Scientist: The target is a poxvirus homolog of the apoptosis regulator Bcl-2: MDTKLFRETKDVLLSYIKYKHCSLIDCNKVTELNISNNLLNDQIINKINECKYSKNIYNSIIEIINNFSEWNVCIIILHITDILSLYYLHTKNNINDLITLISAALMEKNYNWMINNNGWDGFINFLK

The starting nanobody, numbered sequentially, is: EVQLVESGGGLVQAGGSLRLSCVASGITISNSPMAWYRQPPGNERDWVATIARKFKYYADSVKGRFTVSRDNAKNTLYLQMNSLEPEDTATYYCWDMGSLIWGQGTLVTVSS

Predicted starting complex, target first:
């Protein structure tokens, strides 16, 4: 298994947190990512928020992202990161632990797709 | 009620090997993603390795030298550390990503 994509994922998620929550975290070296809200609805937002109280937050994230495929998995992961990191920042929980957890969930679902489609560079091209 | 207990740390000469254990109670870890972290003296906690259902991931600084594994029958996570260097000196923690529980840590000291 190539750990380069896992490390890159952690870097992307940290950058996205800095982009979304600049008032709460040092936002040096922020890469702007404009992603659509089209995949979000109240049911999905509620499921993401319920992850805070789950007995197994990893499995809860997996259940959410299993409803998506291809680059839409990456979009949903970024929305999960946005919502959960805001909670972690306000409760003074360790953001890097959250990043590691969400990155592992993305790799479990989407590693093979991403490797075959140029990884995060492929995602950036998809967003253009 | 959920506990992770690390053991196997100690003093070792550079180039040596150690195997750390993390015994879980109150949860079953066989399908749970888990990680090893380390905190060098006076520094922030650094990610070392992650084990998930299908995959293992390593920090660049330990890749090729460290191996993460688990024994489902003993409900235990392991970190095999080979070719140890003085910069590997740290307190090593195991972490269960599902329950968000951390162990207490085990100290590894690598002398030159």
């Amino acid at each position: 298994m190539d750990t380069k994509l896992f490390r890159e994922t952690k870097d992307v998620l940290l950058s996205y947190i800095k982009y979304k929550h600049c008032s709460l975290i040092d936002c040096n070296k922020v890469t702007e990512l404009n992603i659509s809200n089209n995949l979000l609805n109240d049911q999905i937002i509620n499921k993401i928020n319920e992850c805070k109280y789950s007995k197994n937050i990893y499995n809860s994230i997996i259940e959410i992202i299993n409803n998506f495929s291809e680059w839409n998995v990456c979009i949903i992961i970024l929305h999960i990161t946005d919502i959960l990191s805001l909670y972690y920042l306000h409760t003074k929980n360790n953001i890097n632990d959250l990043i590691t957890l969400i990155s592992a969930a993305l790799m479990e679902k989407n590693y093979n797709w991403m490797i075959n489609n140029n990884g995060w560079d492929g995602f950036i091209n998809f967003l253009k | 009620e959920v506990q992770l207990v690390e053991s196997g740390g100690g003093l070792v000469q550079a180039g040596g090997s150690l195997r750390l254990s993390c015994v879980a109670s109150g949860i079953t870890i066989s399908n749970s993603p888990m990680a090893w972290y380390r905190q060098p003296p006076g520094n922030e906690r650094d990610w070392v390795a992650t084990i998930a259902r299908k995959f293992k991931y390593y920090a660049d600084s330990v890749k090729g030298r460290f191996t993460v594994s688990r024994d489902n029958a003993k409900n235990t996570l392991y970190l095999q550390m080979n070719s140890l260097e003085p910069e590997d000196t740290a307190t090593y923690y195991c972490w269960d990503m599902g329950s968000l529980i951390w162990g207490q840590g085990t100290l590894v000291t690598v002398s030159s």

All structures and binding changes here are computed predictions, not measurements.

Binder Gly98, in CDR3, makes a backbone-to-backbone hydrogen bond with target Ile57. Does p.Gly98Pro send predicted binding up, down or nowhere?

Colleague: Down, and no reliable pose emerges. Proline lacks an amide hydrogen and restricts the backbone, either of which could disrupt that bond.

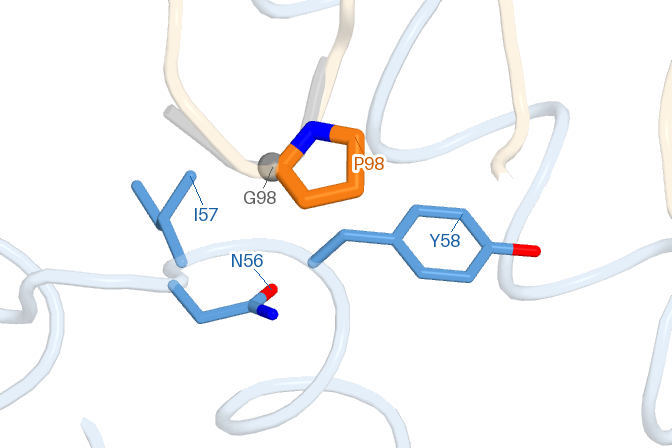
The site of p.Gly98Pro with target Asn56, Ile57 and Tyr58; in close-ups, old side chains are gray, new ones orange and target residues blue. Each close-up shows one of several predicted models, with close polar atoms joined by dashes; the discussion ignores those that don't recur across predictions.

Scientist: Binder Tyr58, in CDR2, grazes target Thr3. Is p.Tyr58Lys predicted to bind less well than the starting design?

Colleague: No, about as well. Lysine also just brushes Thr3, so the ring seems dispensable. We keep tyrosine.

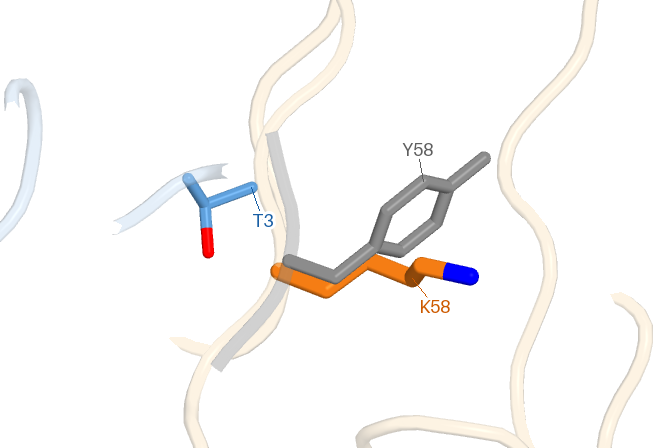
The p.Tyr58Lys replacement with target Thr3.

Scientist: Binder Pro33, in CDR1, rests against target Tyr58. What impact does p.Pro33Ala have?

Colleague: Predicted binding strength increases greatly, making this the current lead. Alanine keeps the contact, binder Met97 also reaches that tyrosine, and binder Asn31 gains a backbone hydrogen bond to target Asn59. A smaller, less constrained residue may let the loops settle closer.

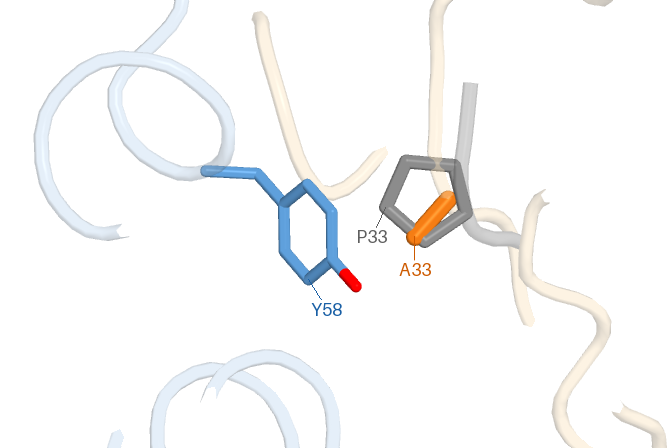
The p.Pro33Ala replacement with target Tyr58.

Scientist: Binder Ala52, in CDR2, lightly touches target Tyr58 and Glu108. What affinity change is expected for p.Ala52Pro?

Colleague: None to speak of, so alanine stays. Proline adds a faint touch on target Ala104, and gains elsewhere may be offset by losing the bond from binder Asn31.

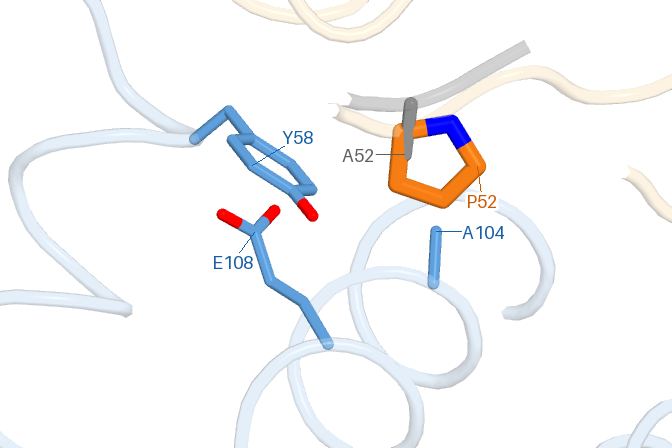
The p.Ala52Pro replacement with target Tyr58, Ala104 and Glu108.

Scientist: Binder Lys54, also in CDR2, has no lasting target contact. Does p.Lys54Gln give the target a stronger partner?

Colleague: Yes, a stronger one by prediction, and it becomes the current lead. Glutamine only skims target Glu108, too little to explain the gain.

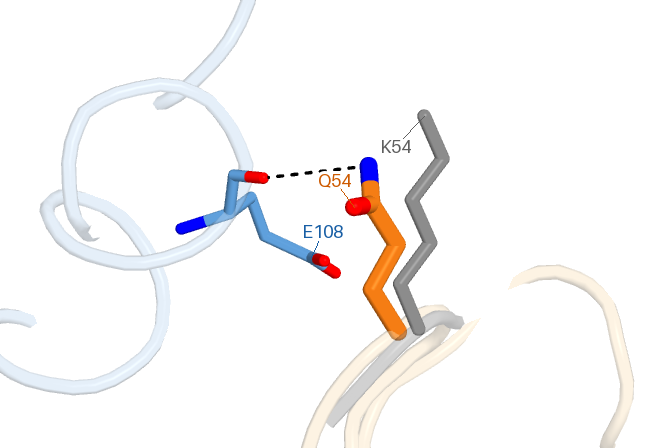
The p.Lys54Gln replacement with target Glu108.

Scientist: Binder Ala33 lies against target Tyr58, and binder Gly98 bonds to target Ile57. Does p.Ala33Gln/p.Gly98His reduce affinity?

Colleague: Yes, predicted affinity falls sharply, with no dependable pose. Both replacements add bulk where space may be tight, but neither can be singled out.

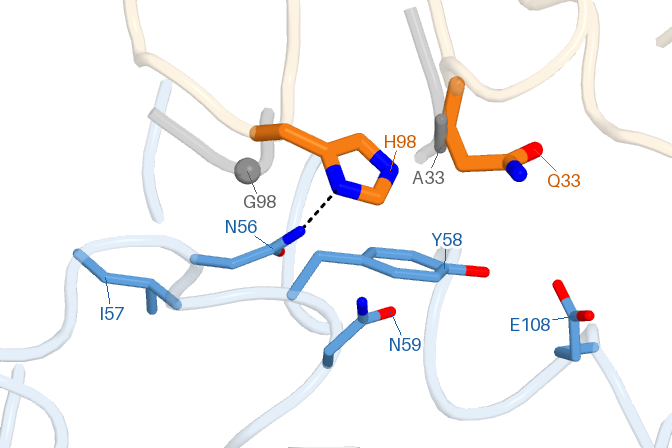
The sites of p.Ala33Gln/p.Gly98His with target Asn56, Ile57, Tyr58, Asn59 and Glu108.

Scientist: Binder Thr50, in CDR2, brushes target Phe6, Thr100 and Ala104. Is modelled binding up, down or flat with p.Thr50Ser?

Colleague: Down. Serine no longer reaches Ala104, while binder Trp95 and Trp102 lose their packing on target Leu101 and Asp97, respectively. Threonine's methyl may help seat this face.

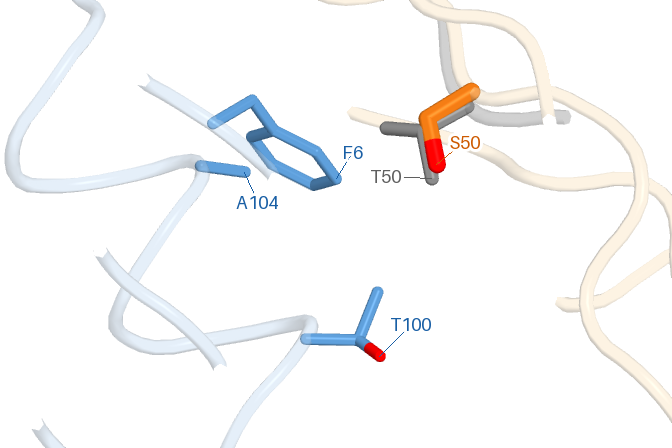
The p.Thr50Ser replacement with target Phe6, Thr100 and Ala104.

Scientist: Binder Leu100, in CDR3, packs against target Ile57. Does p.Leu100Met bind less well than the current lead?

Colleague: Yes, far less well in the prediction, although methionine touches target Tyr88 and Leu101 as well as Ile57. The contacts don't account for that; perhaps leucine's branched shape fits better.

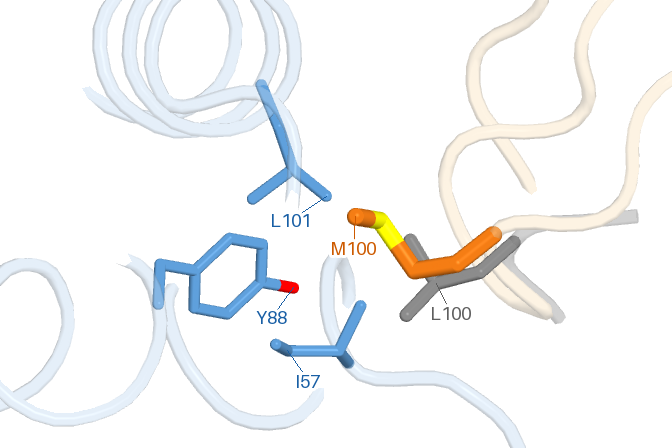
The p.Leu100Met replacement with target Ile57, Tyr88 and Leu101.

Scientist: Binder Arg53, in CDR2, packs against target Glu108 and makes a backbone hydrogen bond to it, while binder Leu100 meets target Ile57. How does p.Arg53Thr/p.Leu100Gln affect binding strength?

Colleague: It is predicted to decrease. Threonine hydrogen-bonds to Glu108, and glutamine retains Ile57 while bonding to target Tyr88. Losing a positive charge near glutamate, or putting an amide against a greasy residue, could each outweigh those bonds.

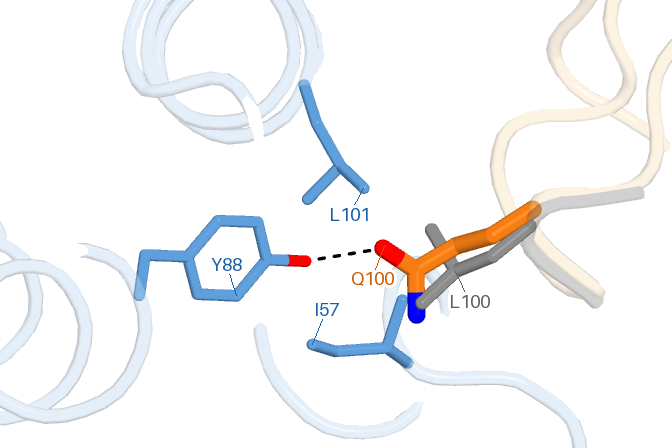
The p.Leu100Gln replacement with target Ile57, Tyr88 and Leu101.

Scientist: Binder Ser99, in CDR3, grazes target Lys55. What is the expected affinity change for p.Ser99Gln?

Colleague: A decrease. Glutamine gets no closer to Lys55, and binder Trp95 loses its packing on target Leu101, suggesting the longer side chain disturbs the loop.

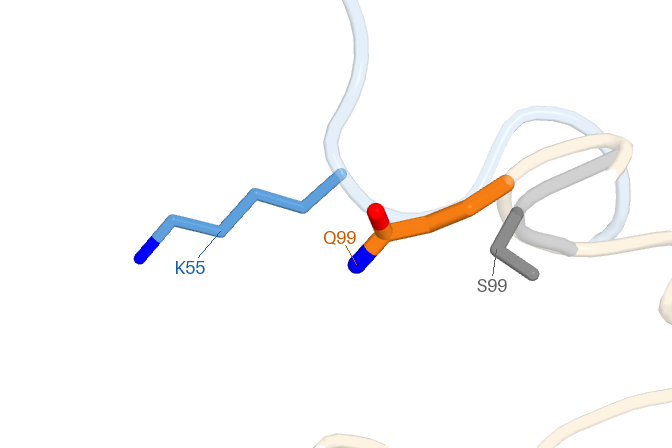
The p.Ser99Gln replacement with target Lys55.

Scientist: Binder Gln54 skims target Glu108. Could you check whether p.Gln54Arg makes a stronger partner than the current lead?

Colleague: It makes a weaker one, as modelled, despite a hydrogen bond to the Glu108 backbone. Lysine also trailed glutamine here, so positive charge may be unwelcome, perhaps because of nearby target Lys109.

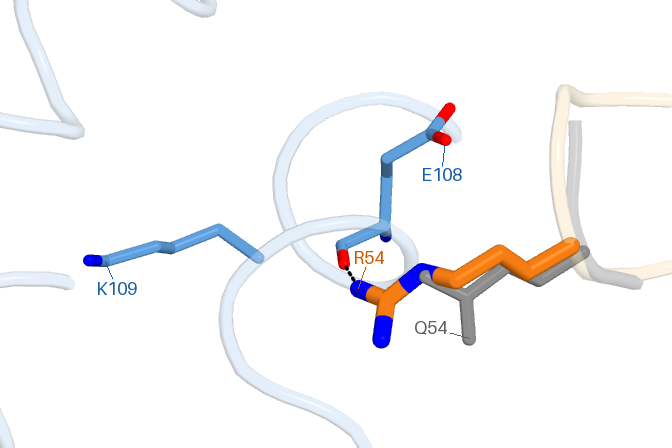
The p.Gln54Arg replacement with target Glu108 and Lys109.

Scientist: Binder Ala33 and Met97, the latter in CDR3, both contact target Tyr58, and Met97 also meets target Leu101. Does p.Ala33Tyr/p.Met97Phe lower affinity?

Colleague: Yes, computed affinity drops steeply, and the pose becomes uncertain. Two new rings probably crowd the target's tyrosine, though either alone might be responsible.

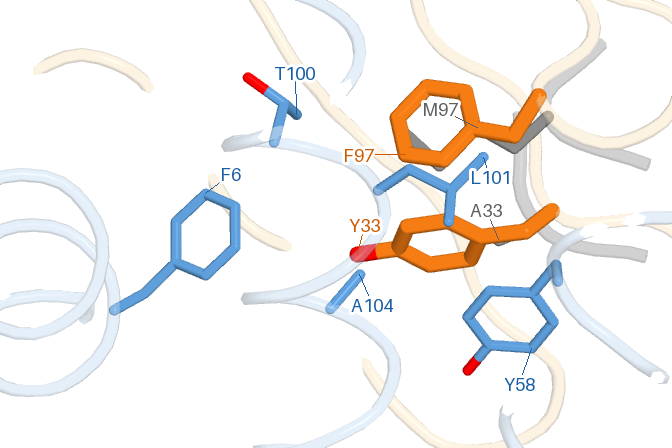
The sites of p.Ala33Tyr/p.Met97Phe with target Phe6, Tyr58, Thr100, Leu101 and Ala104.

Scientist: Binder Trp95, in CDR3, lies against target Asp97 and Leu101. Up, down or flat for p.Trp95Gln?

Colleague: Predicted binding goes down. Glutamine hardly reaches Asp97, binder Tyr37 loses its hydrogen bond to target Thr100, and neighboring contacts shift. The broad indole ring likely supports this whole patch.

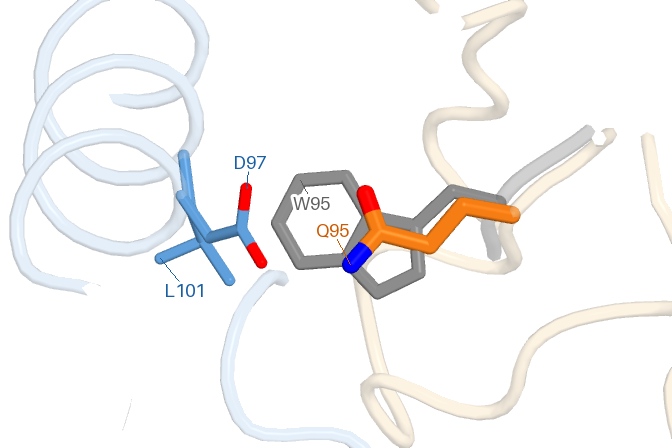
The p.Trp95Gln replacement with target Asp97 and Leu101.

Scientist: In CDR2, binder Ala52 brushes target Tyr58 and Glu108, while binder Tyr57 packs against target Thr3, Phe6 and Met107. Does p.Ala52Val/p.Tyr57Phe bind less well than the current lead?

Colleague: No, it is predicted to bind better, and both replacements carry forward. Valine packs against Glu108, phenylalanine adds target Tyr111 to its contacts, and binder Thr50 settles onto Phe6. Closer nonpolar packing may explain it, though this candidate cannot apportion the credit.

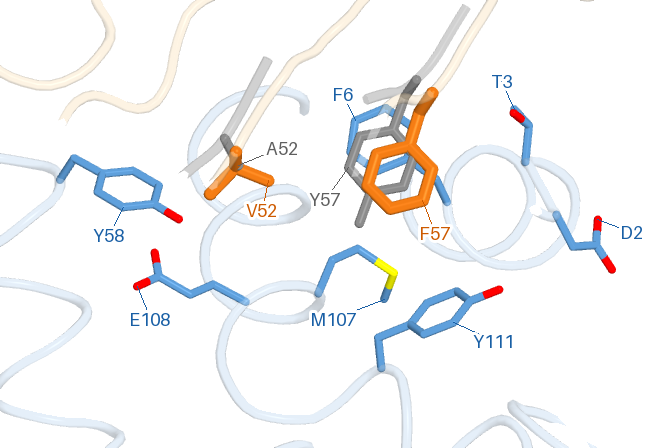
The p.Ala52Val/p.Tyr57Phe replacements with target Asp2, Thr3, Phe6, Tyr58, Met107, Glu108 and Tyr111.

Scientist: Binder Ala33 touches target Tyr58, and the binder's own Tyr58 now makes backbone hydrogen bonds to target Thr3 and Arg7. What does p.Ala33Ile/p.Tyr58Asp do to binding strength?

Colleague: It falls greatly in the prediction, leaving no trustworthy pose. Every candidate enlarging Ala33 so far fares this way, which suggests crowding, but each carries a second replacement.

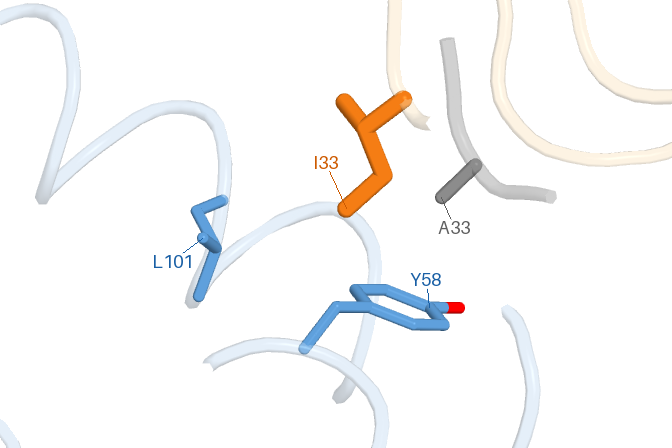
The site of p.Ala33Ile with target Tyr58 and Leu101.

Scientist: Binder Val52 packs against target Glu108. What affinity change is expected from p.Val52Met?

Colleague: Essentially none, so valine stays. Methionine also reaches target Ala104 and Met107, but binder Arg53 loses its salt bridge to Glu108. Gains and losses may cancel.

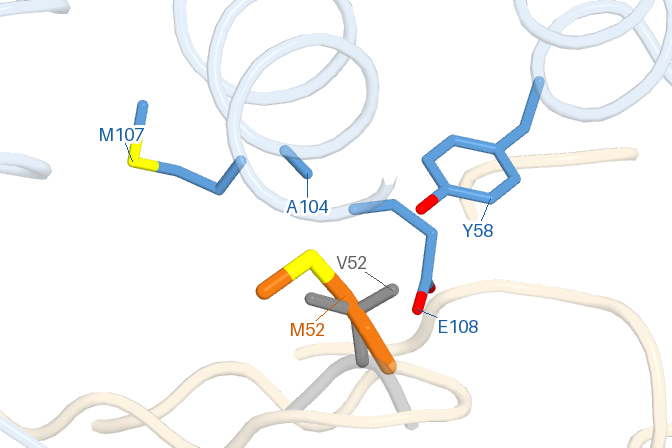
The p.Val52Met replacement with target Tyr58, Ala104, Met107 and Glu108.

Scientist: Binder Phe57 contacts target Thr3, Phe6, Met107 and Tyr111. Does p.Phe57Tyr give a stronger partner than the current lead?

Colleague: No, a much weaker predicted partner. Tyrosine trades Thr3 and Tyr111 for target Met1, and binder Phe55 loses Tyr111 too. The hydroxyl seems to suit this largely nonpolar patch poorly, at least with Val52 present, so phenylalanine probably matters to the earlier paired gain.

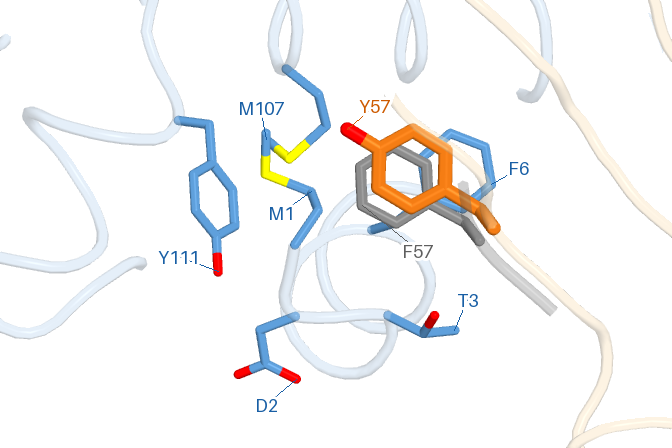
The p.Phe57Tyr replacement with target Met1, Asp2, Thr3, Phe6, Met107 and Tyr111.

Scientist: Binder Tyr58 has those backbone bonds to target Thr3 and Arg7. Does p.Tyr58Thr reduce affinity?

Colleague: No, predicted affinity seems steady, and tyrosine stays. Threonine merely grazes Thr3, while binder Phe55 gains contact with target Glu108. As with lysine, the ring appears optional.

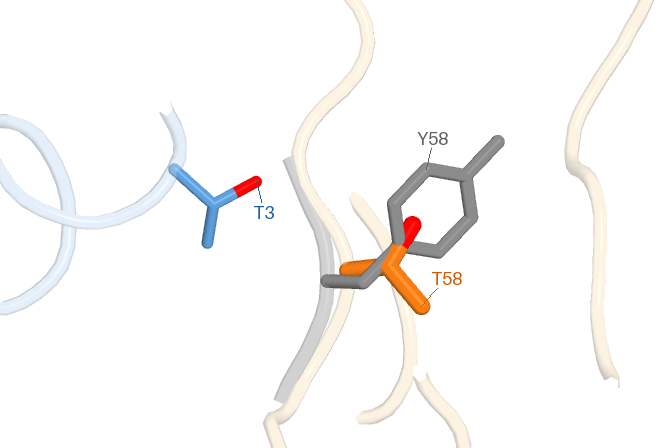
The p.Tyr58Thr replacement with target Thr3.

Scientist: Which design is best overall?

Colleague: The one carrying p.Pro33Ala/p.Ala52Val/p.Lys54Gln/p.Tyr57Phe, predicted to bind far better than the start, with a confidently modelled interface: EVQLVESGGGLVQAGGSLRLSCVASGITISNSAMAWYRQPPGNERDWVATIVRQFKFYADSVKGRFTVSRDNAKNTLYLQMNSLEPEDTATYYCWDMGSLIWGQGTLVTVSS

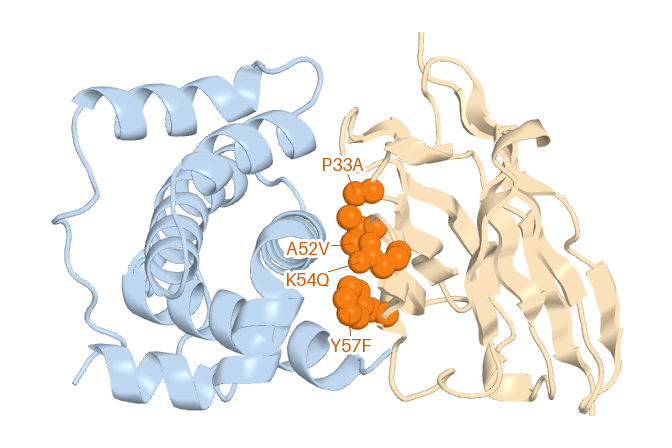
The final complex, with the target pale blue, the binder pale orange and side chains differing from the start as orange spheres.

Scientist: What does this target want from a binder?

Colleague: The predictions favor well-fitted nonpolar side chains. In the binder, that means small Ala33 against target Tyr58, Phe57 among target Thr3, Phe6, Met107 and Tyr111, Trp95 across target Asp97, Thr100 and Leu101, and Leu100 against target Ile57. They also favor Gly98 for its backbone bond, threonine over serine at 50, serine over glutamine at 99, and neutral glutamine at 54. Binder positions 52 and 58 are more tolerant.

The modelled interface also pairs binder Arg53 with target Glu108, Asp60 with target Arg7, and Tyr37 with target Thr100, though none of these binder residues is replaced alone.

The predictions argue against proline at binder position 98, a hydroxyl on the ring at 57, positive charge at 54, methionine at 100 and probably bulk at 33. Extra contacts or hydrogen bonds alone do not reliably improve predicted binding.